Nanobody mutations against a DsrE family protein

The target was a DsrE family protein from Acidiferrobacter thiooxydans: MPTPTFFRGKVLKAVIEVDSAAPARWNYAVAVLSNIEKAFGKNPRRYRLELVAFGPGIRMLSIWSDAHNRMALTQLAAHGLKIRACHNAMLANHLTRKDIFAFARVVPAGVLEIARKEMQGYVALKP

The starting nanobody, numbered sequentially rather than by an antibody scheme, was: EVQLVESGGGLVQAGGSLRLSCVASGIDISNSLLAWYRQPPGNERDWVATITESIKLYADSVKGRFTVSRDNAKNTLYLQMNSLEPEDTATYYCWDNRDDIWGQGTLVTVSS

Every structure and binding outcome described here came from computation, not from experiment.

Trial 1, T52V and R98L: predicted binding improved over the starting design. In CDR3, Leu98 kept the backbone hydrogen bond to target Arg105 and also packed against that residue. In CDR2, Thr52 had rested on target Phe103, whereas Val52 only grazed it and Thr74. Replacing a positive charge beside Arg105 with a nonpolar side chain may have helped, though neither mutation was tested alone. Both were carried forward as the baseline.

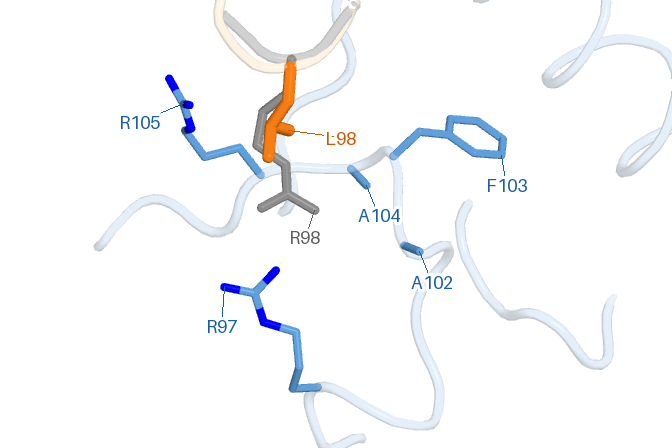
R98L, with the old side chain in gray, the new one in orange and target residues, including Phe103 and Arg105, in blue. Here and below, any dashes link polar atoms that lie close in one sampled model; only those that persist from model to model count as bonds in the text.

In trial 2, the V52E and L57D variant, predicted recognition of the target was much poorer, and no reliable binding mode emerged. Val52 had sat near target Thr74 and Phe103, and Leu57, also in CDR2, had leaned on target Gln75. These uncharged neighbors probably offered little compensation for drawing carboxylates out of water.

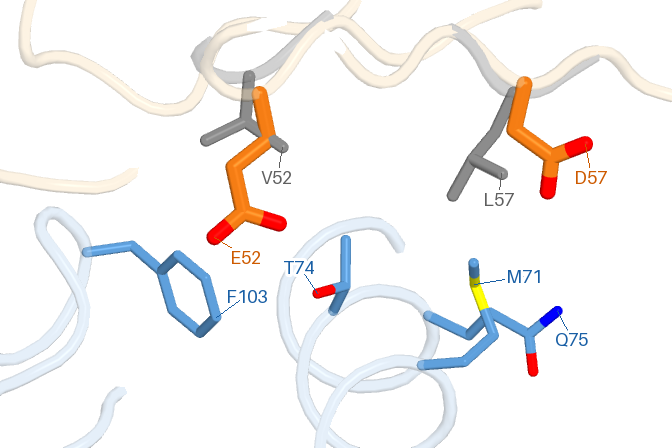
V52E and L57D laid onto the baseline pose, near target Met71, Thr74, Gln75 and Phe103.

For the L57V and D99T variant in trial 3, binding was expected to deteriorate sharply. Residue 57 moved from target Gln75 to His79, and residue 99 in CDR3 exchanged its salt bridge with target Arg105 for a backbone hydrogen bond. Binder Val52 and Ile55 gained packing on target Thr74, but binder Asp100 lost its salt bridge to target Arg48. Together, these changes suggested that the nanobody had shifted into a less favorable position.

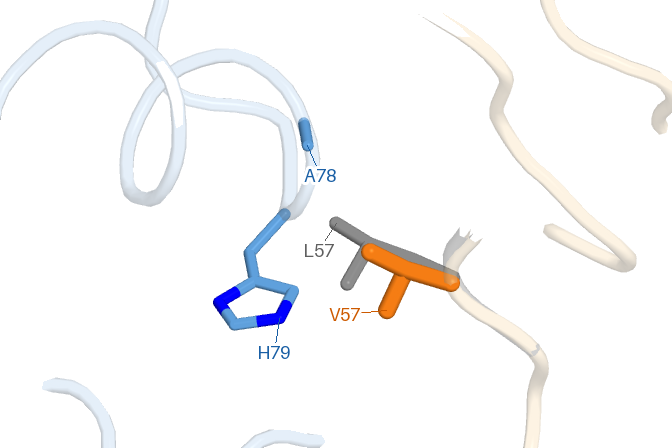
L57V near target Ala78 and His79, with the old binder laid onto the new pose.

Trial 4, V52N and N97F: predicted binding fell far below the baseline, and the complex could not be modelled with confidence. Asn97 in CDR3 had hydrogen-bonded to the backbone of target Ala77 and Leu81, which a phenyl ring cannot do. That loss was a plausible cause, although Asn52 also put a polar amide near target Phe103.

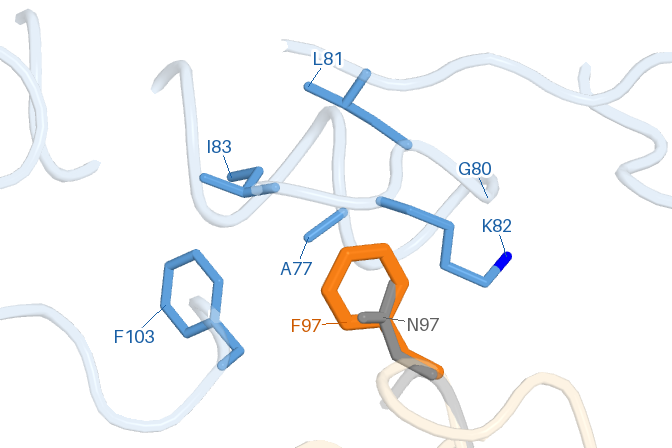
N97F laid onto the baseline pose, near target Ala77, Gly80, Leu81 and Lys82.

In trial 5, the N31S and L98F variant, modelled recognition was intact, at about the baseline level. Residue 31 in CDR1 only brushed target Ala102 in either form. Phe98 lay against target Phe103 and Arg105 but lacked the backbone hydrogen bond of Leu98, while target Arg70 gained a salt bridge from binder Glu53 and packing from binder Ile55. Gains and losses may have cancelled, and neither mutation was kept.

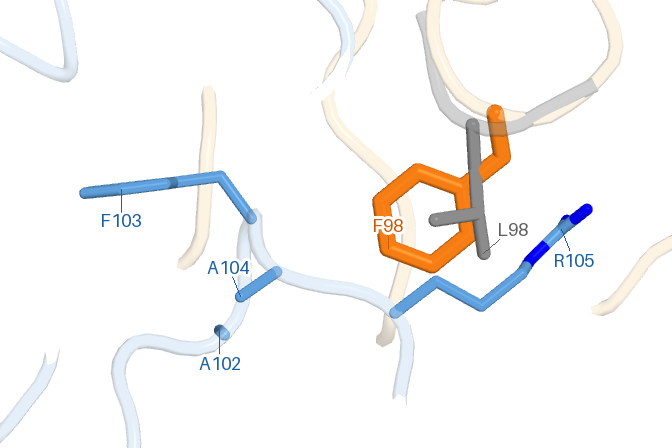
L98F beside target Ala102, Phe103, Ala104 and Arg105.

For the W95L and D100Y variant in trial 6, computed binding deteriorated severely, leaving no dependable pose. Both positions were in CDR3, where Trp95 had covered target Ala78 and Gly80 and Asp100 had formed salt bridges with target Arg48 and Lys82. Leucine offers less surface than an indole ring and tyrosine lacks the negative charge, so either change could have been costly.

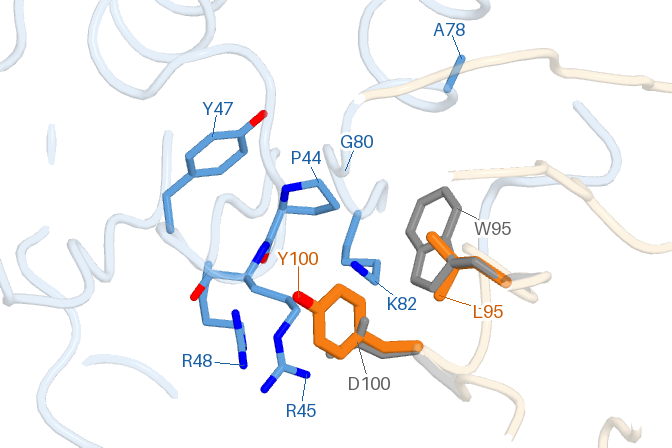
W95L and D100Y laid onto the baseline pose, near target Pro44, Arg48, Ala78, Gly80 and Lys82.

Trial 7, W95K and L98D: predicted binding dropped steeply versus the baseline, and the nanobody's placement became uncertain. A flexible, charged lysine replaced the flat ring over target Ala78 and Gly80, and a short carboxylate replaced the leucine against target Arg105. Any attraction between Asp98 and that arginine apparently could not make up for the nonpolar surface removed.

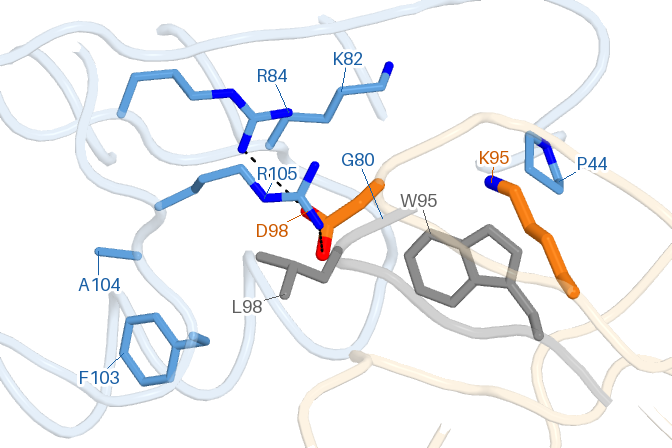
W95K and L98D near target Pro44, Gly80, Lys82, Arg84 and Arg105.

In trial 8, the N97V and L98E variant, recognition was predicted to be far poorer. Glu98 formed salt bridges with target Arg84 and Arg105, but Val97 merely rested on target Gly80, without the hydrogen bonds to Ala77 and Leu81. Binder Asp99 lost its salt bridge to Arg105, binder Asp100 stopped packing on target Lys82, and hydrogen bonding to the backbone of target Ala78 passed from binder Tyr37 to Trp47 and Thr50. The new charge pairs seemed a poor exchange for the original network.

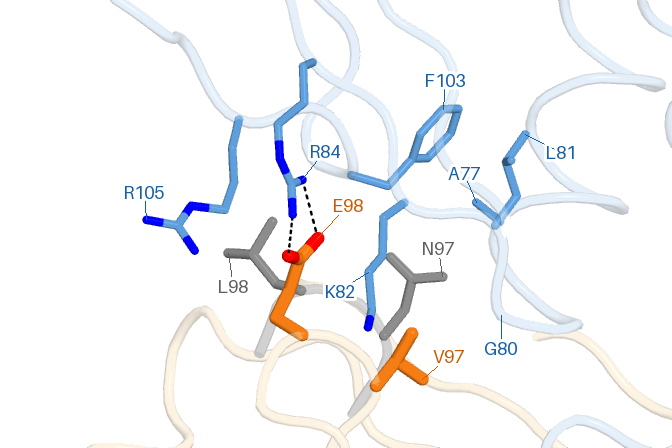
N97V and L98E near target Ala77, Gly80, Leu81, Arg84 and Arg105.

For the S32L and N97Q variant in trial 9, modelled binding worsened greatly, with no well-defined complex. Ser32 in CDR1 had made no consistent contact with the target. Glutamine kept the amide of Asn97 but held it one carbon farther out, which may have spoiled its fit to the target backbone. An effect of the bulkier Leu32 could not be excluded.

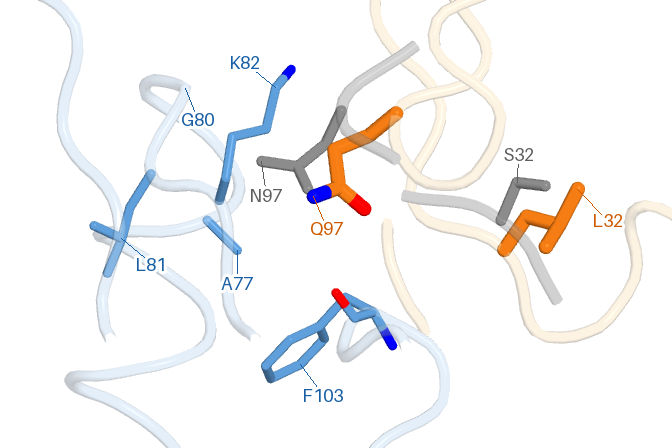
S32L and N97Q with target Ala77, Gly80, Leu81, Lys82 and Phe103.

Trial 10, L33F and N97D: predicted binding was much weaker than the baseline, and no trustworthy pose was found. Leu33 in CDR1 had nestled against target Ala77 and Phe103, where phenylalanine would need more room. Aspartate matches asparagine in size, but its charged side chain cannot donate a hydrogen bond to a backbone carbonyl. Either mismatch could have contributed.

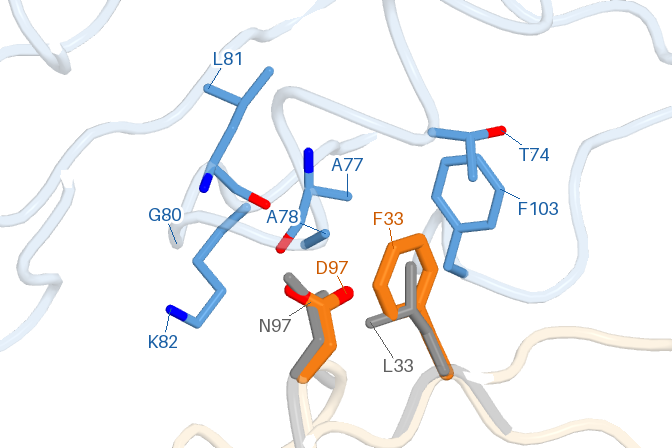
L33F and N97D laid onto the baseline pose, near target Ala77, Ala78, Leu81 and Phe103.

In trial 11, the E53D and N97H variant, computed recognition was poorer. His97 kept the hydrogen bond to the backbone of target Leu81 and packed against Ala77, Lys82 and Phe103, but lost the bond to Ala77. In CDR2, shortening Glu53 removed a faint contact with target Ala102. Histidine, which can donate a hydrogen bond, appeared to replace asparagine only in part.

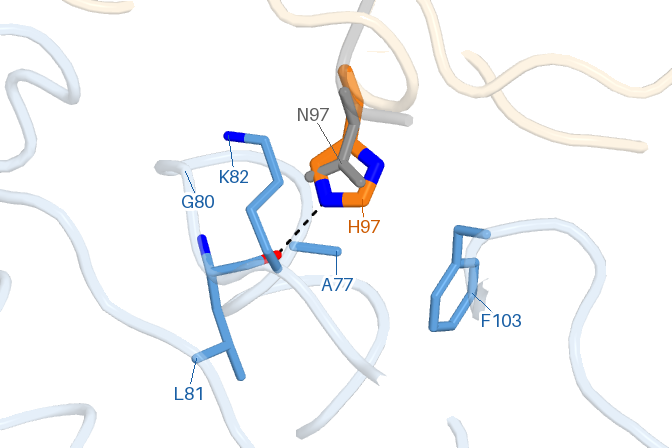
N97H among target Ala77, Gly80, Leu81, Lys82 and Phe103.

For the S32D and D99N variant in trial 12, binding was predicted to improve. Asn99 made a hydrogen bond to target Arg105 in place of the salt bridge, while Asp32, like the serine before it, had no stable target partner. These contacts did not explain the gain, though they suggested that residue 99 did not need a charge. Both mutations entered the baseline.

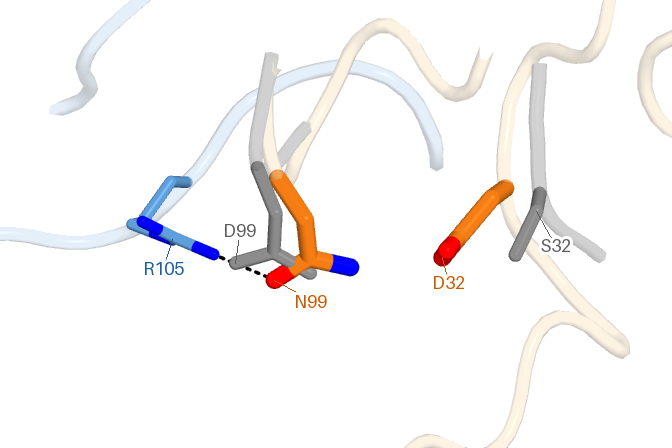
S32D and D99N with target Arg105.

Trial 13, L33F and N99E: modelled binding deteriorated heavily versus the new baseline. Phe33 retained the leucine's contacts with target Ala77, Ala78 and Phe103 and reached Thr74, and Glu99 turned the hydrogen bond with target Arg105 into a salt bridge. Binder Trp47, Val52 and Glu53 also gained interactions with target Ala78, Phe103 and Ala102, respectively. The contacts gave no clear reason for the decline, a reminder that added contacts need not mean a better fit.

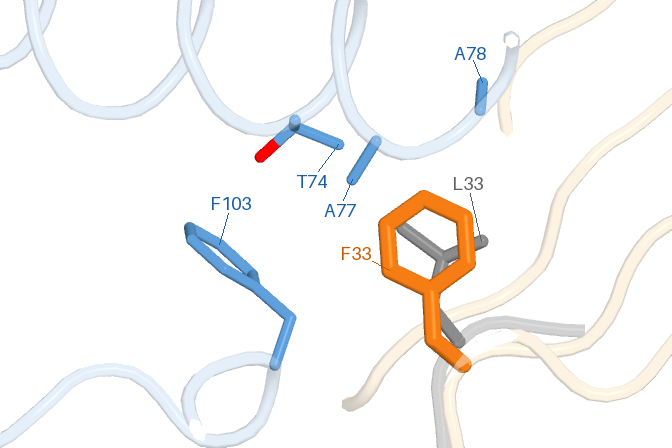
L33F beside target Thr74, Ala77, Ala78 and Phe103.

In trial 14, the L98R and N99D variant, predicted recognition was far poorer, and the binding mode was unresolved. The mutations restored the starting residues where Leu98 and Asn99 had engaged target Arg105. Repulsion between the arginines may have played a part, but the starting design had formed an interface with this same pair, so the effect might have depended on binder Asp32 or Val52.

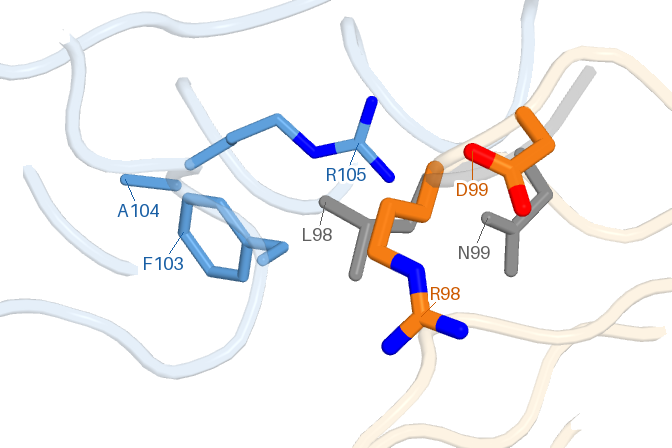
L98R and N99D laid onto the baseline pose, near target Phe103, Ala104 and Arg105.

For the E53D and L98A variant in trial 15, binding was expected to weaken. Ala98 only skimmed target Arg84 and Arg105, without the leucine's packing or backbone hydrogen bond, and binder Asn99 lost its bond to Arg105 as well. Asp53 drew back from target Ala102. A new salt bridge from binder Asp32 to Arg105 and packing of binder Val52 on target Phe103 apparently did not compensate for the shorter side chains.

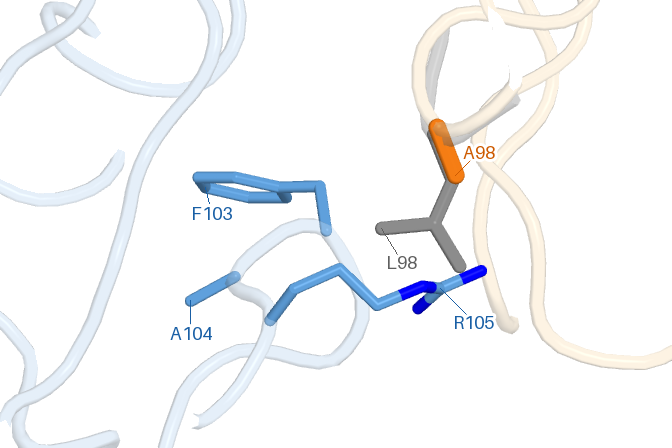
L98A beside target Phe103, Ala104 and Arg105.

Trial 16, L33F and I55L: computed binding fell far short of the baseline, with no convincing placement on the target. Ile55 in CDR2 had made only glancing contact with target Arg70, Met71 and Thr74, whereas Leu33 had fitted against target Ala77, Ala78 and Phe103. As in trials 10 and 13, Phe33 accompanied a large loss, which suggested that the ring suited this site poorly, although it was never tested alone.

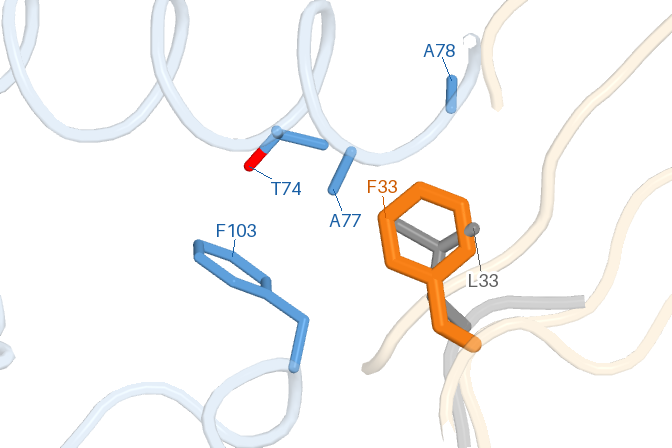
L33F with target Thr74, Ala77, Ala78 and Phe103.

In trial 17, the L33K and N97R variant, modelled recognition was much poorer, and no pose could be assigned reliably. Lys33 brought a charge to the nonpolar patch that leucine had covered, and Arg97 was probably too long to reproduce the asparagine's bonds to target Ala77 and Leu81. Both also added positive charge facing a surface already rich in it.

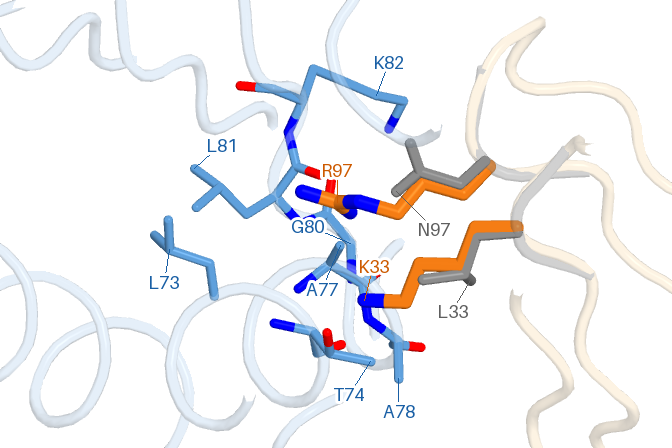
L33K and N97R laid onto the baseline pose, near target Thr74, Ala77, Ala78, Leu81 and Lys82.

The best design overall came from trial 12 and carried S32D, T52V, R98L and D99N. Its interface was modelled with confidence, and it was predicted to bind far better than the starting nanobody.

Its sequence was: EVQLVESGGGLVQAGGSLRLSCVASGIDISNDLLAWYRQPPGNERDWVATIVESIKLYADSVKGRFTVSRDNAKNTLYLQMNSLEPEDTATYYCWDNLNDIWGQGTLVTVSS

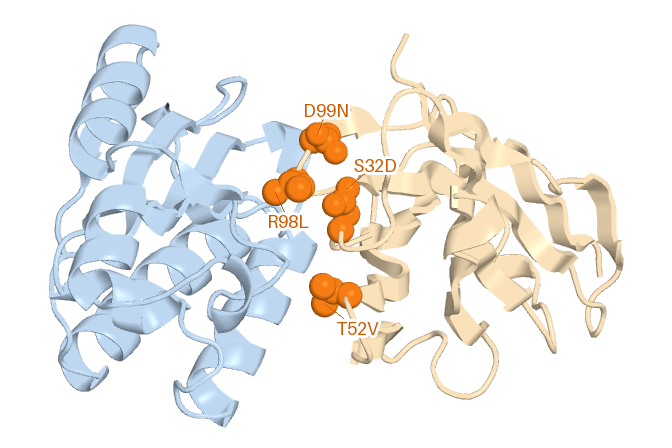
The final complex, with the target in pale blue, the binder in pale orange and the side chains that differ from the start as orange spheres.

The predictions favored a binder that gripped the target's helix end and the adjoining strand, from Ala77 to Lys82. On the binder, that meant a medium-sized aliphatic Leu33 against target Ala77, Ala78 and Phe103, a broad aromatic Trp95 over Ala77, Ala78 and Gly80, the short amide of Asn97 bonded to the target backbone, and an acidic Asp100 paired with target Lys82. Binder Leu57 added nonpolar packing on target Met71 and Gln75. Framework residues including Tyr37, Trp47 and Trp102 also met the target but were never varied.

Around target Arg105, the predictions favored a sizeable nonpolar residue at binder position 98, leucine or possibly phenylalanine, and a neutral hydrogen-bonding Asn99, which arrived together with Asp32. They disfavored every variant that replaced Asn97, Trp95, Leu33 or Leu57, as well as those that changed Leu98 to a charged or very small residue, even when new salt bridges formed. Because the mutations were made in pairs, these preferences remained inferences about individual positions.